A nanobody against a Saprospiraceae acylphosphatase

The surface covered by this nanobody, on an acylphosphatase from a Saprospiraceae bacterium, consisted of a patch of β-strands and the loop residues toward the C-terminus. It offered a run of hydrophobic side chains bordered by histidines, glutamates and other polar groups. All structures and binding effects described here were predicted by computation, and none was measured.

Target sequence: MKLKGCYWKIRGKVQGVWYRASAKQEADRLGLRGHVNNEPDGSVCISVYGNAEDIKKFKVWCWNGPLNAMVESIEEEELPFIVLSDFAIHK

Starting nanobody sequence: QVQLVESGGGLVQAGGSLRLSCAASGFTSSPKLMAWYRQAPGKEREWVAAIIPLSGELKYADSVKGRFTISRDNAKNTVYLQMNSLKPEDTAVYYCYVLSSRQYWGQGTQVTVSA

Predicted starting complex, target first:
């Protein structure tokens, strides 16, 4: 299985709708590690590391998000893989 | 403008030590990850050591545990990699890396370990 990292900048109605907490739940379920935070410009940013197939599943989830989210775009950049201990919410 | 400037590479005999430095400047948001990666000829770039600033956790690749130590000088905004008990297998270009609002790479510094 190929291990990789991805960085996503997620725009839309994505703050104040429990996006970060829900993203952590889904990342934990998929065995993925990384970070999620809100940005001052209203976006949510995610760094995610793990199995490439599970990252694909997580991206599909990120396009949907929690019930009250409305995702308009996801910008993606490839990250070099690293072993992290958890998937953490940053402010 | 974010800048990462590495120094401290060179030629050293097996069993020797080197200390790499990475001077970091221009950041407007807190780093999520500060790390060293390395790339040997013909191989993929691989993770060596990292600091997770939020928790203070230090992480090391299995191949360097017990020999390398990553550290940070917040006052000078500098990240270090102390490399002890160097082996020919450690020969590579070493890159400073920071993930904050975006990912940033240094230019790399060559480390060559001779038998």
């Amino acid at each position: 299985m190929k291990l990789k990292g991805c960085y996503w900048k997620i725009r839309g109605k994505v703050q104040g709708v429990w996006y970060r907490a829900s993203a952590k739940q889904e990342a934990d379920r998929l065995g993925l590690r990384g970070h999620v935070n809100n940005e001052p410009d209203g976006s949510v940013c995610i760094s995610v590391y793990g199995n490439a197939e599970d990252i694909k599943k997580f991206k599909v989830w990120c396009w949907n998000g929690p019930l009250n989210a409305m995702v308009e775009s996801i910008e993606e950049e490839e990250l070099p893989f690293i072993v992290l201990s958890d998937f953490a919410i940053h402010k | 403008q974010v800048q990462l400037v590495e120094s401290g590479g060179g030629l050293v005999q097996a069993g020797g030590s080197l200390r790499l430095s990475c001077a970091a400047s221009g950041f407007t948001s807190s780093p999520k990850l500060m790390a060293w990666y390395r790339q040997a000829p013909g191989k993929e770039r691989e993770w060596v050591a990292a600091i997770i600033p939020l928790s203070g956790e230090l992480k090391y690749a299995d191949s360097v545990k017990g020999r390398f130590t990553i550290s940070r000088d917040n006052a000078k905004n500098t990240v270090y990699l102390q490399m002890n008990s160097l082996k020919p297998e450690d020969t590579a270009v070493y890159y400073c890396y920071v993930l904050s609002s975006r990912q940033y790479w240094g230019q790399g510094t060559q480390v060559t370990v001779s038998a």

Residues were numbered sequentially along each chain, without an antibody numbering scheme. In the starting model, binder Tyr37, Tyr97 and Trp105 gathered around target Pro80, binder Leu33 and Trp47 covered target Ile82, and binder Leu99 and Gln103 lay against target Leu79. CDR1 and CDR2 both reached target His90. Each variant was made from, and compared with, the parent sequence, meaning the best design up to that point.

Replacement of Lys32 with Asn in CDR1 was predicted to be beneficial. The lysine had rested against target His35 and His90 and formed a hydrogen bond to target Asn37. Asparagine kept the histidine contacts without that bond, while the backbone of binder Ser100 gained a hydrogen bond to target Tyr7. A compact, neutral amide may have suited the space beside the histidines better than a long cationic chain. Asn32 entered the parent sequence.

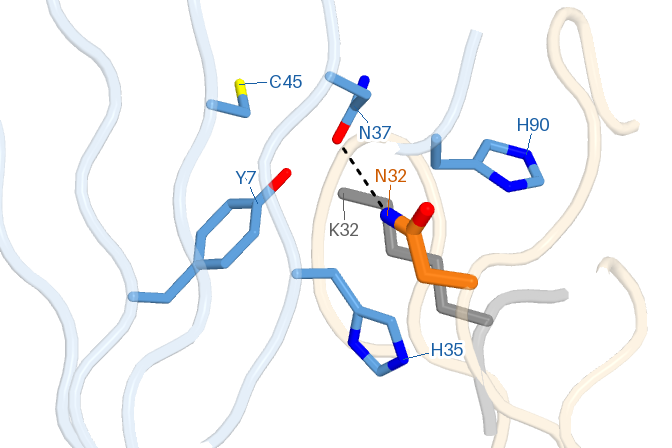
Binder Lys32 to Asn, with the old side chain in gray, the new one in orange, and target Tyr7, His35, Asn37, Cys45 and His90 in blue. Here and below, any dashes link polar atoms that lie close in one sampled model; the text follows the consensus of the predictions, so the two can differ.

Changing the neighboring Leu33 to Val gave a poorer predicted binder. Leucine had sat against target Ile82, whereas valine only grazed that residue and target His35. Binder Ala50 gained contact with Ile82, but CDR3 lost contacts with target Tyr7. The shorter side chain probably lacked the reach to cover the hydrophobic loop, and Leu33 was retained.

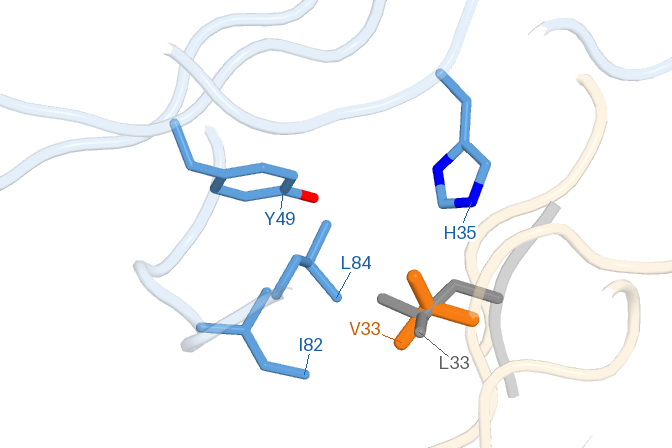
Binder Leu33 to Val beside target His35, Tyr49, Ile82 and Leu84.

A variant combining Ile52 to Val and Leu54 to Tyr in CDR2 with Ser100 to Leu in CDR3 was predicted to bind better. Val52 kept a faint contact with target Leu84 and added one with His90. Tyr54 lay against target His90, as the leucine had, and extended to Lys91. Position 100 lost its backbone hydrogen bond to target Tyr7, while binder Arg102 formed a salt bridge with target Glu77 and binder Lys59 met target Leu84. An aromatic ring offers a broad face to a histidine, which may have helped, although this variant alone could not apportion the credit. All three replacements were carried forward.

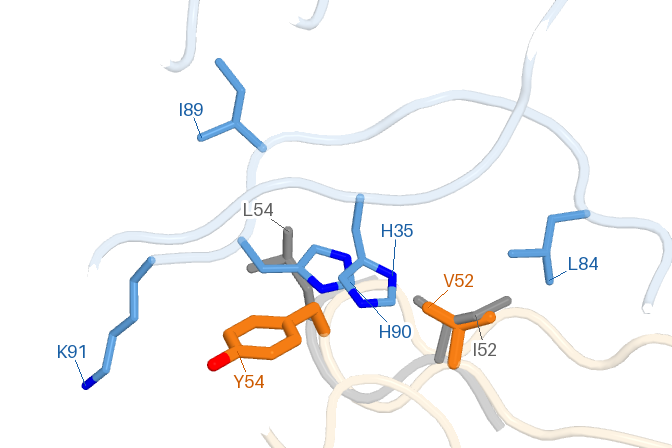
Binder Leu54 to Tyr and Ile52 to Val, with target His35, Leu84, Ile89, His90 and Lys91.

Ser55 to Thr, in CDR2, was predicted to be harmful. Neither side chain made a lasting contact with the target, so the local contacts offered no explanation. The distant salt bridge between binder Arg102 and target Glu77 disappeared, with no evident link to the added methyl group. Serine stayed.

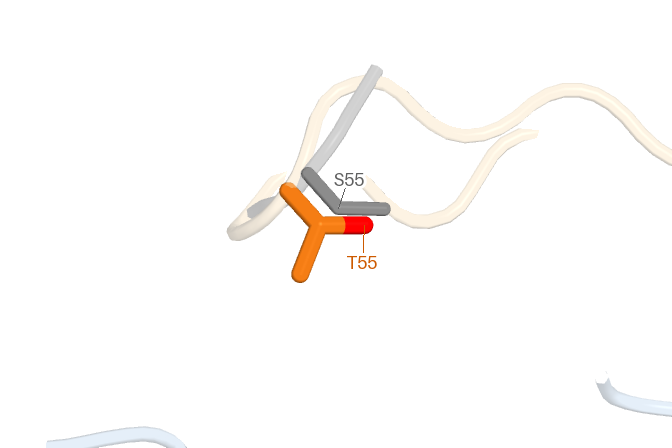
Binder Ser55 to Thr, with no target residue near enough to be drawn.

Together, Ser30 to Thr, Asn32 to Phe and Tyr54 to Ser were predicted to destabilize the complex. In the parent sequence, Asn32 by now formed hydrogen bonds to target His35 and His90. Phenylalanine spread further, onto target Gly34 and Leu84, but its ring could not supply those bonds. Ser54 only brushed His90 and no longer reached target Lys91, while Thr30 gained a backbone hydrogen bond to His90. The losses at positions 32 and 54 were both plausible causes, and the set was discarded.

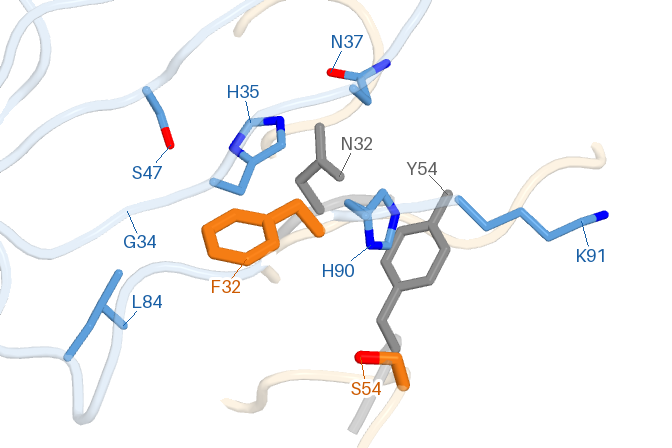
Binder Asn32 to Phe and Tyr54 to Ser, among target residues including Gly34, His35, Leu84, His90 and Lys91.

With Leu33 changed to Tyr, the nanobody was predicted to bind far worse. It could no longer be placed reliably on the target, so no new contacts could be read. The space that leucine filled against target Ile82 may have been unable to accept a large ring with a polar tip. Given the valine result as well, this position appeared sensitive to size in both directions, and leucine remained.

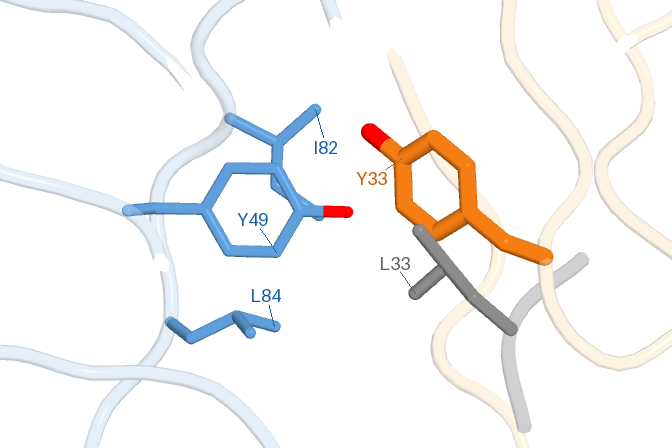
Binder Leu33 to Tyr near target Tyr49, Ile82 and Leu84.

The CDR3 replacement Ser101 to Gly was predicted to be neutral. A hydrogen bond from the serine to target Glu39 gave way to one from the glycine backbone to target Tyr7. Binder Leu99 also gained contact with Tyr7, and binder Arg102 lost its salt bridge. The loop seemed to trade interactions of similar worth, and the parent sequence was left unchanged.

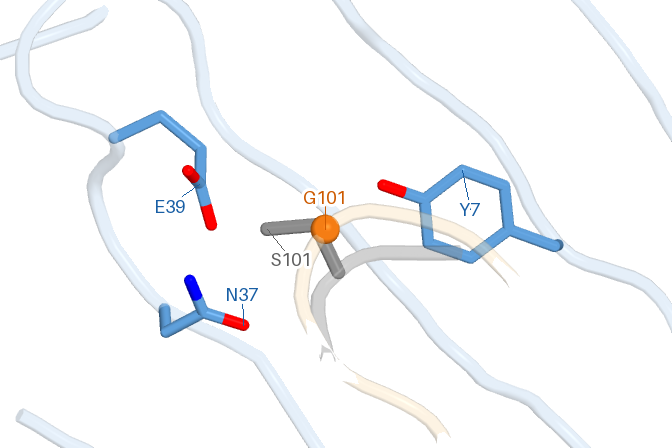
Binder Ser101 to Gly, with target Tyr7, Asn37 and Glu39.

Tyr54 to Asn was predicted to be deleterious. Asparagine still met target His90 but lost the contact with target Lys91. Its small amide presumably covered less of the target's C-terminal end than the ring had, and it was not adopted.

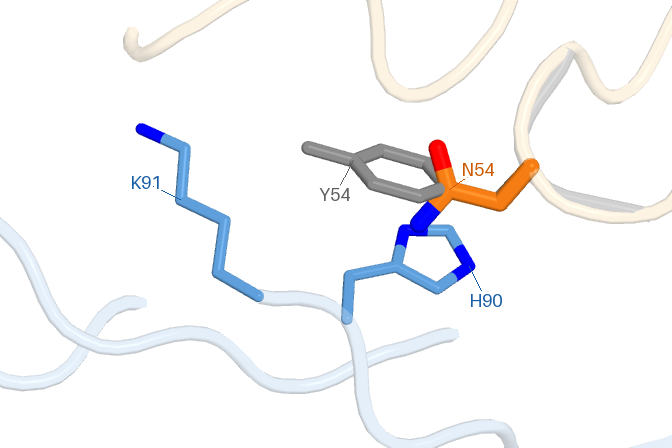
Binder Tyr54 to Asn beside target His90 and Lys91.

The variant carrying Leu99 to Ile in CDR3 was predicted to bind about as well as the parent sequence. A firm contact with target Leu79 became a set of glancing ones with target His35, Ser47, Tyr49 and Leu79. Meanwhile, binder Lys59 lost its hydrogen bond to target Ser85, and binder Glu57 gained one to that residue's backbone. Either aliphatic isomer apparently served here, and leucine was kept.

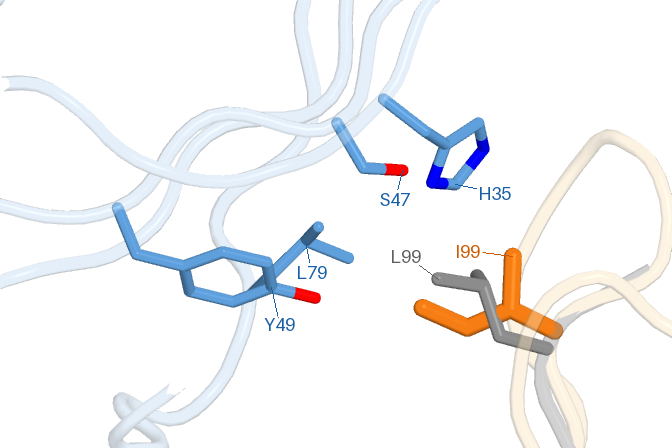
Binder Leu99 to Ile, with target His35, Ser47, Tyr49 and Leu79.

On its own, Tyr54 to Ser was predicted to destabilize the complex greatly. Serine touched target His90 and even formed a hydrogen bond to it, but the contact with target Lys91 was gone, as was the salt bridge of binder Arg102. A new hydrogen bond was apparently a poor substitute for the ring, and Tyr54 stayed. The penalty exceeded that of the earlier combination containing Ser54, suggesting that the effect depended on neighboring residues.

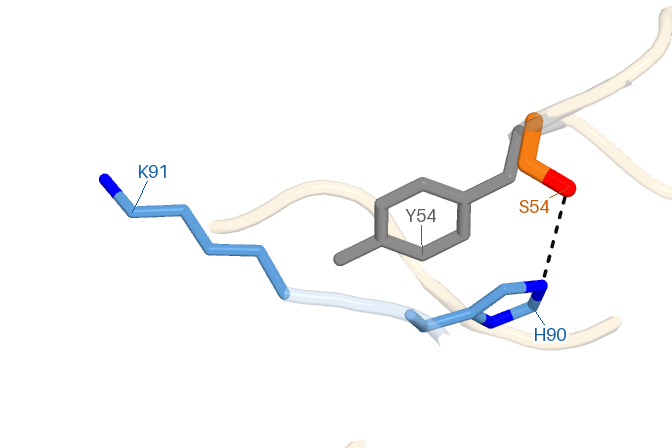
Binder Tyr54 to Ser next to target His90 and Lys91.

Asn32 to Leu produced a much poorer predicted binder. Leucine stayed against target His90 but left His35, and the hydrogen bonds to both histidines vanished, along with the salt bridge of binder Arg102. Because leucine is close to asparagine in size and branching, the comparison pointed to the polar amide as the useful feature. Asn32 was retained.

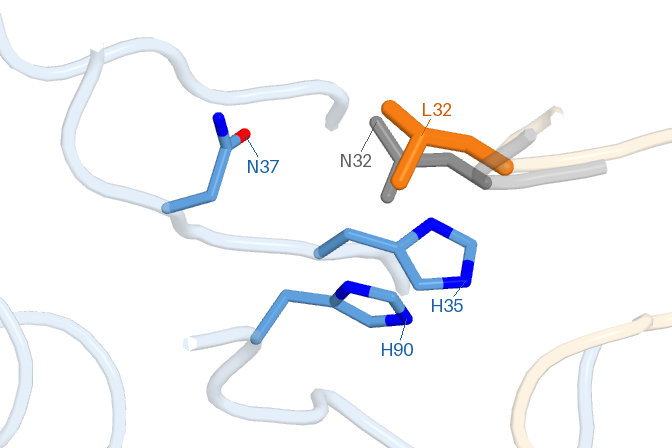
Binder Asn32 to Leu, with target His35, Asn37 and His90.

In CDR1, Ser29 to Asp was predicted to be helpful. Serine had made no persistent contact, and aspartate came just within reach of target Lys91. Attraction between the opposite charges may have contributed, although no salt bridge was modelled. Framework Tyr37 of the binder also gained a hydrogen bond to the backbone of target Phe81. Asp29 joined the parent sequence, in whose model binder Asn32 also bonded to target Asn37, and binder Tyr54 rested on target His90 alone.

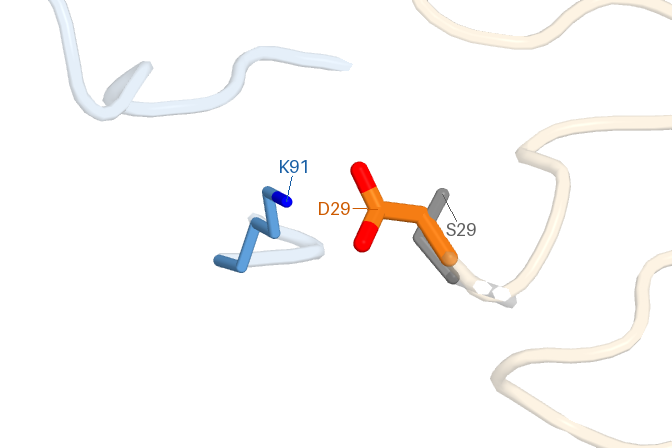
Binder Ser29 to Asp near target Lys91.

Returning Tyr54 to Leu, the starting residue, was predicted to be strongly deleterious. Both side chains lay against target His90, so a change of partner did not explain the difference. A flat aromatic ring may have matched the imidazole better than a branched aliphatic group could. This variant isolated one member of the earlier accepted trio and showed that tyrosine mattered in the current parent sequence, where it remained.

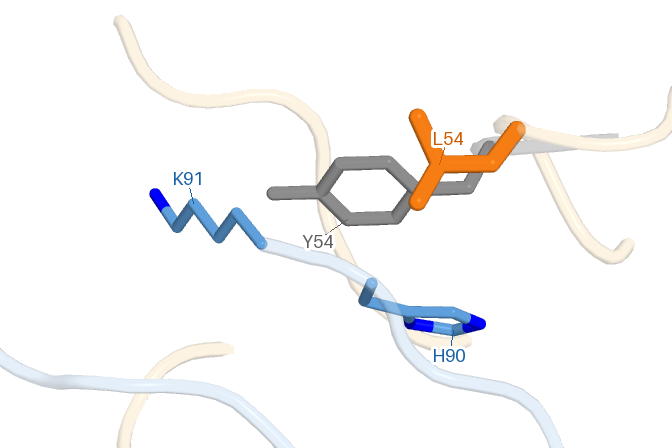
Binder Tyr54 to Leu, with target His90 and Lys91.

When Asn32 was changed to Tyr, the variant was predicted to bind much worse. Tyrosine contacted target His35, Asn37 and His90 and kept the hydrogen bond to Asn37, but those to the histidines were lost. New contacts from binder Leu99 and Leu100 to target Tyr7 did not compensate. The site seemed to favor a small polar group able to bond with the histidines, and asparagine was kept.

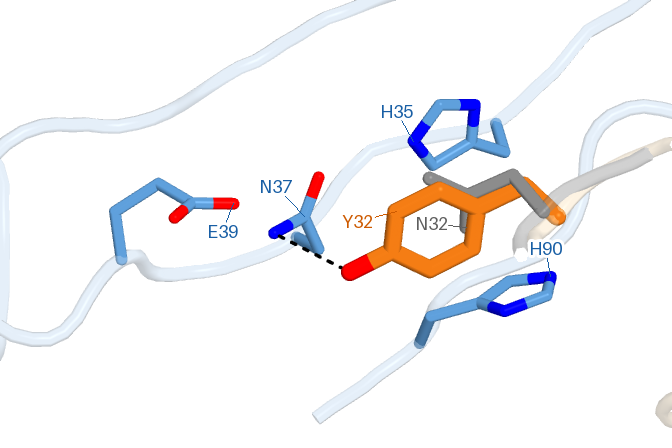
Binder Asn32 to Tyr among target His35, Asn37, Glu39 and His90.

Gln103 to Val in CDR3 was predicted to destabilize the complex. Glutamine had formed a hydrogen bond to the backbone of target Glu78 while lying along Leu79. Valine, short and nonpolar, did neither and sat against target Glu77 instead. Binder Leu99 also left Leu79, and binder Asn32 and Tyr37 lost their bonds to target Asn37 and Phe81, respectively. Glutamine may therefore have helped align the nanobody on this strand, and it stayed.

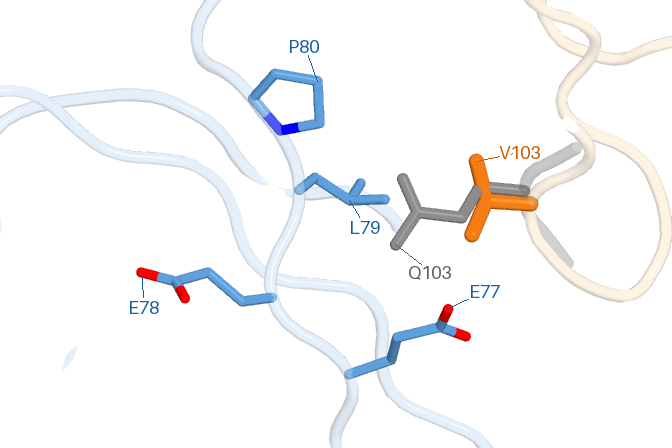
Binder Gln103 to Val beside target Glu77, Glu78, Leu79 and Pro80.

The combination of Asp29 to Thr, Lys59 to Asp and Ser101 to Asp, one in each CDR, was predicted to be very harmful. The original residues had approached target Lys91, bonded to target Ser85 and made a backbone hydrogen bond to target Tyr7, respectively. The variant yielded no trustworthy arrangement of the complex. New carboxylates near the target's hydrophobic loop or its Glu39 might have been unfavorable, but no single replacement could be blamed. None was kept.

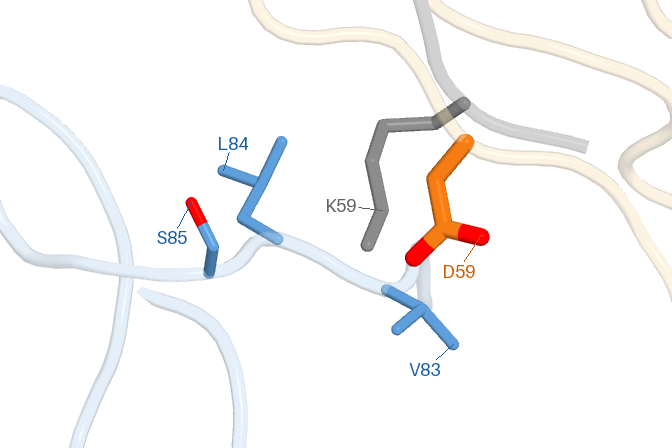
Binder Lys59 to Asp, with target Val83, Leu84 and Ser85.

Val52 to Gly made a far poorer predicted binder. Valine had only skimmed target Leu84 and His90, yet without it the placement of the nanobody became uncertain. Such light contacts hardly accounted for the result. The branched side chain may have supported CDR2 and positioned binder Tyr54, a role that flexible glycine would fill badly. Val52 was retained.

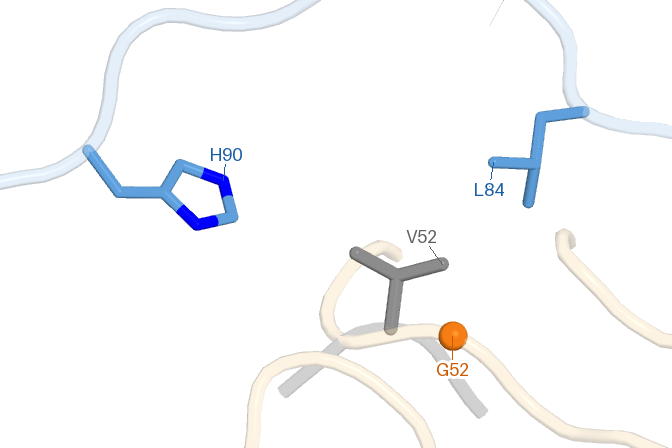
Binder Val52 to Gly near target Leu84 and His90.

A CDR2 variant with Tyr54 to Glu, Glu57 to Ile and Lys59 to Ala was predicted to bind far worse. Position 54 lost target His90, and positions 57 and 59 lost their hydrogen bonds to target Ser85. The nanobody shifted, leaving Ala59 in faint contact with target Pro80, while binder Asn32 no longer rested on target His35 and binder Tyr37 lost its bond to the Pro80 backbone. Removing these CDR2 contacts together probably unsettled the whole interface, although their shares could not be separated. The variant was set aside.

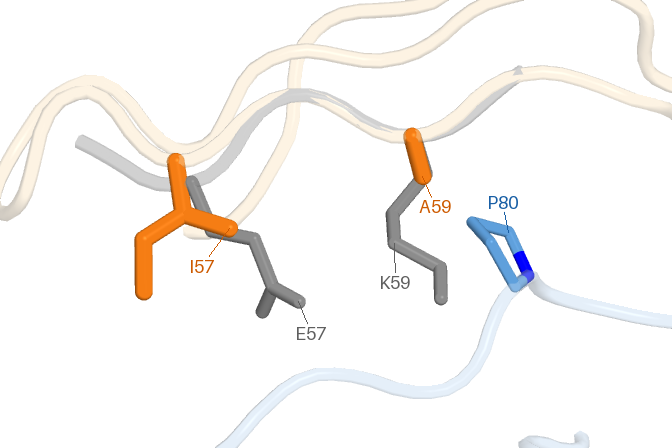
Binder Lys59 to Ala and Glu57 to Ile near target Pro80, with the old binder laid onto the new pose.

Arg102 to Lys in CDR3 was predicted to be harmless, though it brought no gain. Lysine gave up the salt bridge to target Glu77 and made only slight contact with target Tyr7. As with the Gly101 variant, losing this bridge carried no evident cost, suggesting that it contributed little. The parent sequence kept arginine.

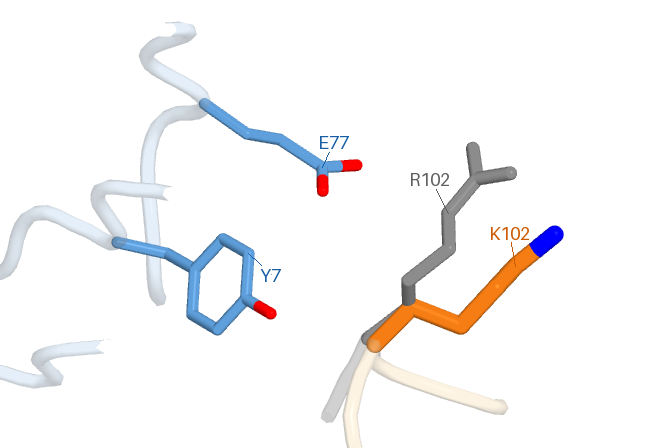
Binder Arg102 to Lys, with target Tyr7 and Glu77.

The best design overall carried Ser29 to Asp, Lys32 to Asn, Ile52 to Val, Leu54 to Tyr and Ser100 to Leu. It was predicted to bind far better than the starting nanobody, and its interface was modelled with confidence.

Final nanobody sequence: QVQLVESGGGLVQAGGSLRLSCAASGFTDSPNLMAWYRQAPGKEREWVAAIVPYSGELKYADSVKGRFTISRDNAKNTVYLQMNSLKPEDTAVYYCYVLLSRQYWGQGTQVTVSA

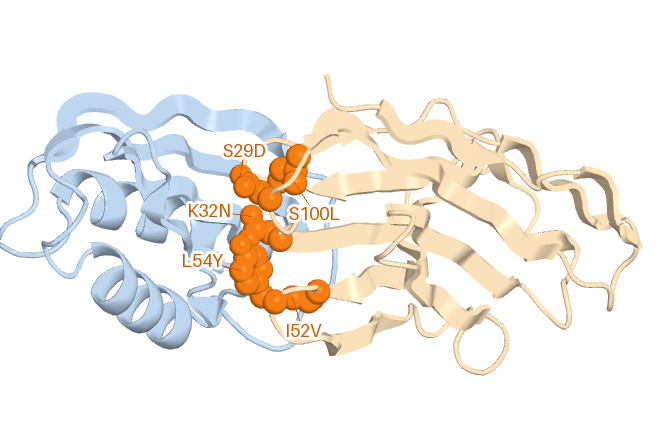
The whole final complex, with the target in pale blue, the binder in pale orange and the side chains that differ from the start as orange spheres.

The predictions favored a binder that met the target's histidines with closely matched side chains. Asparagine at binder position 32 bonded to target His35, Asn37 and His90, and tyrosine at 54 lay against His90. Aspartate at 29 was favored near target Lys91, and valine at 52 appeared to support the loop. Along the hydrophobic stretch, the predictions favored leucine at 33 for target Ile82, leucine or isoleucine at 99 near target Leu79, and glutamine at 103 for the backbone of target Glu78. Binder Tyr37, Trp47, Tyr97 and Trp105 covered target Pro80 through Val83, and binder Glu57 and Lys59 bonded to target Ser85, although none of these was varied alone.

Binder positions 101 and 102 tolerated glycine and lysine, respectively. The predictions disfavored bulky or nonpolar residues at 32, a smaller or larger side chain at 33, glycine at 52, loss of the ring at 54, threonine at 55 and valine at 103.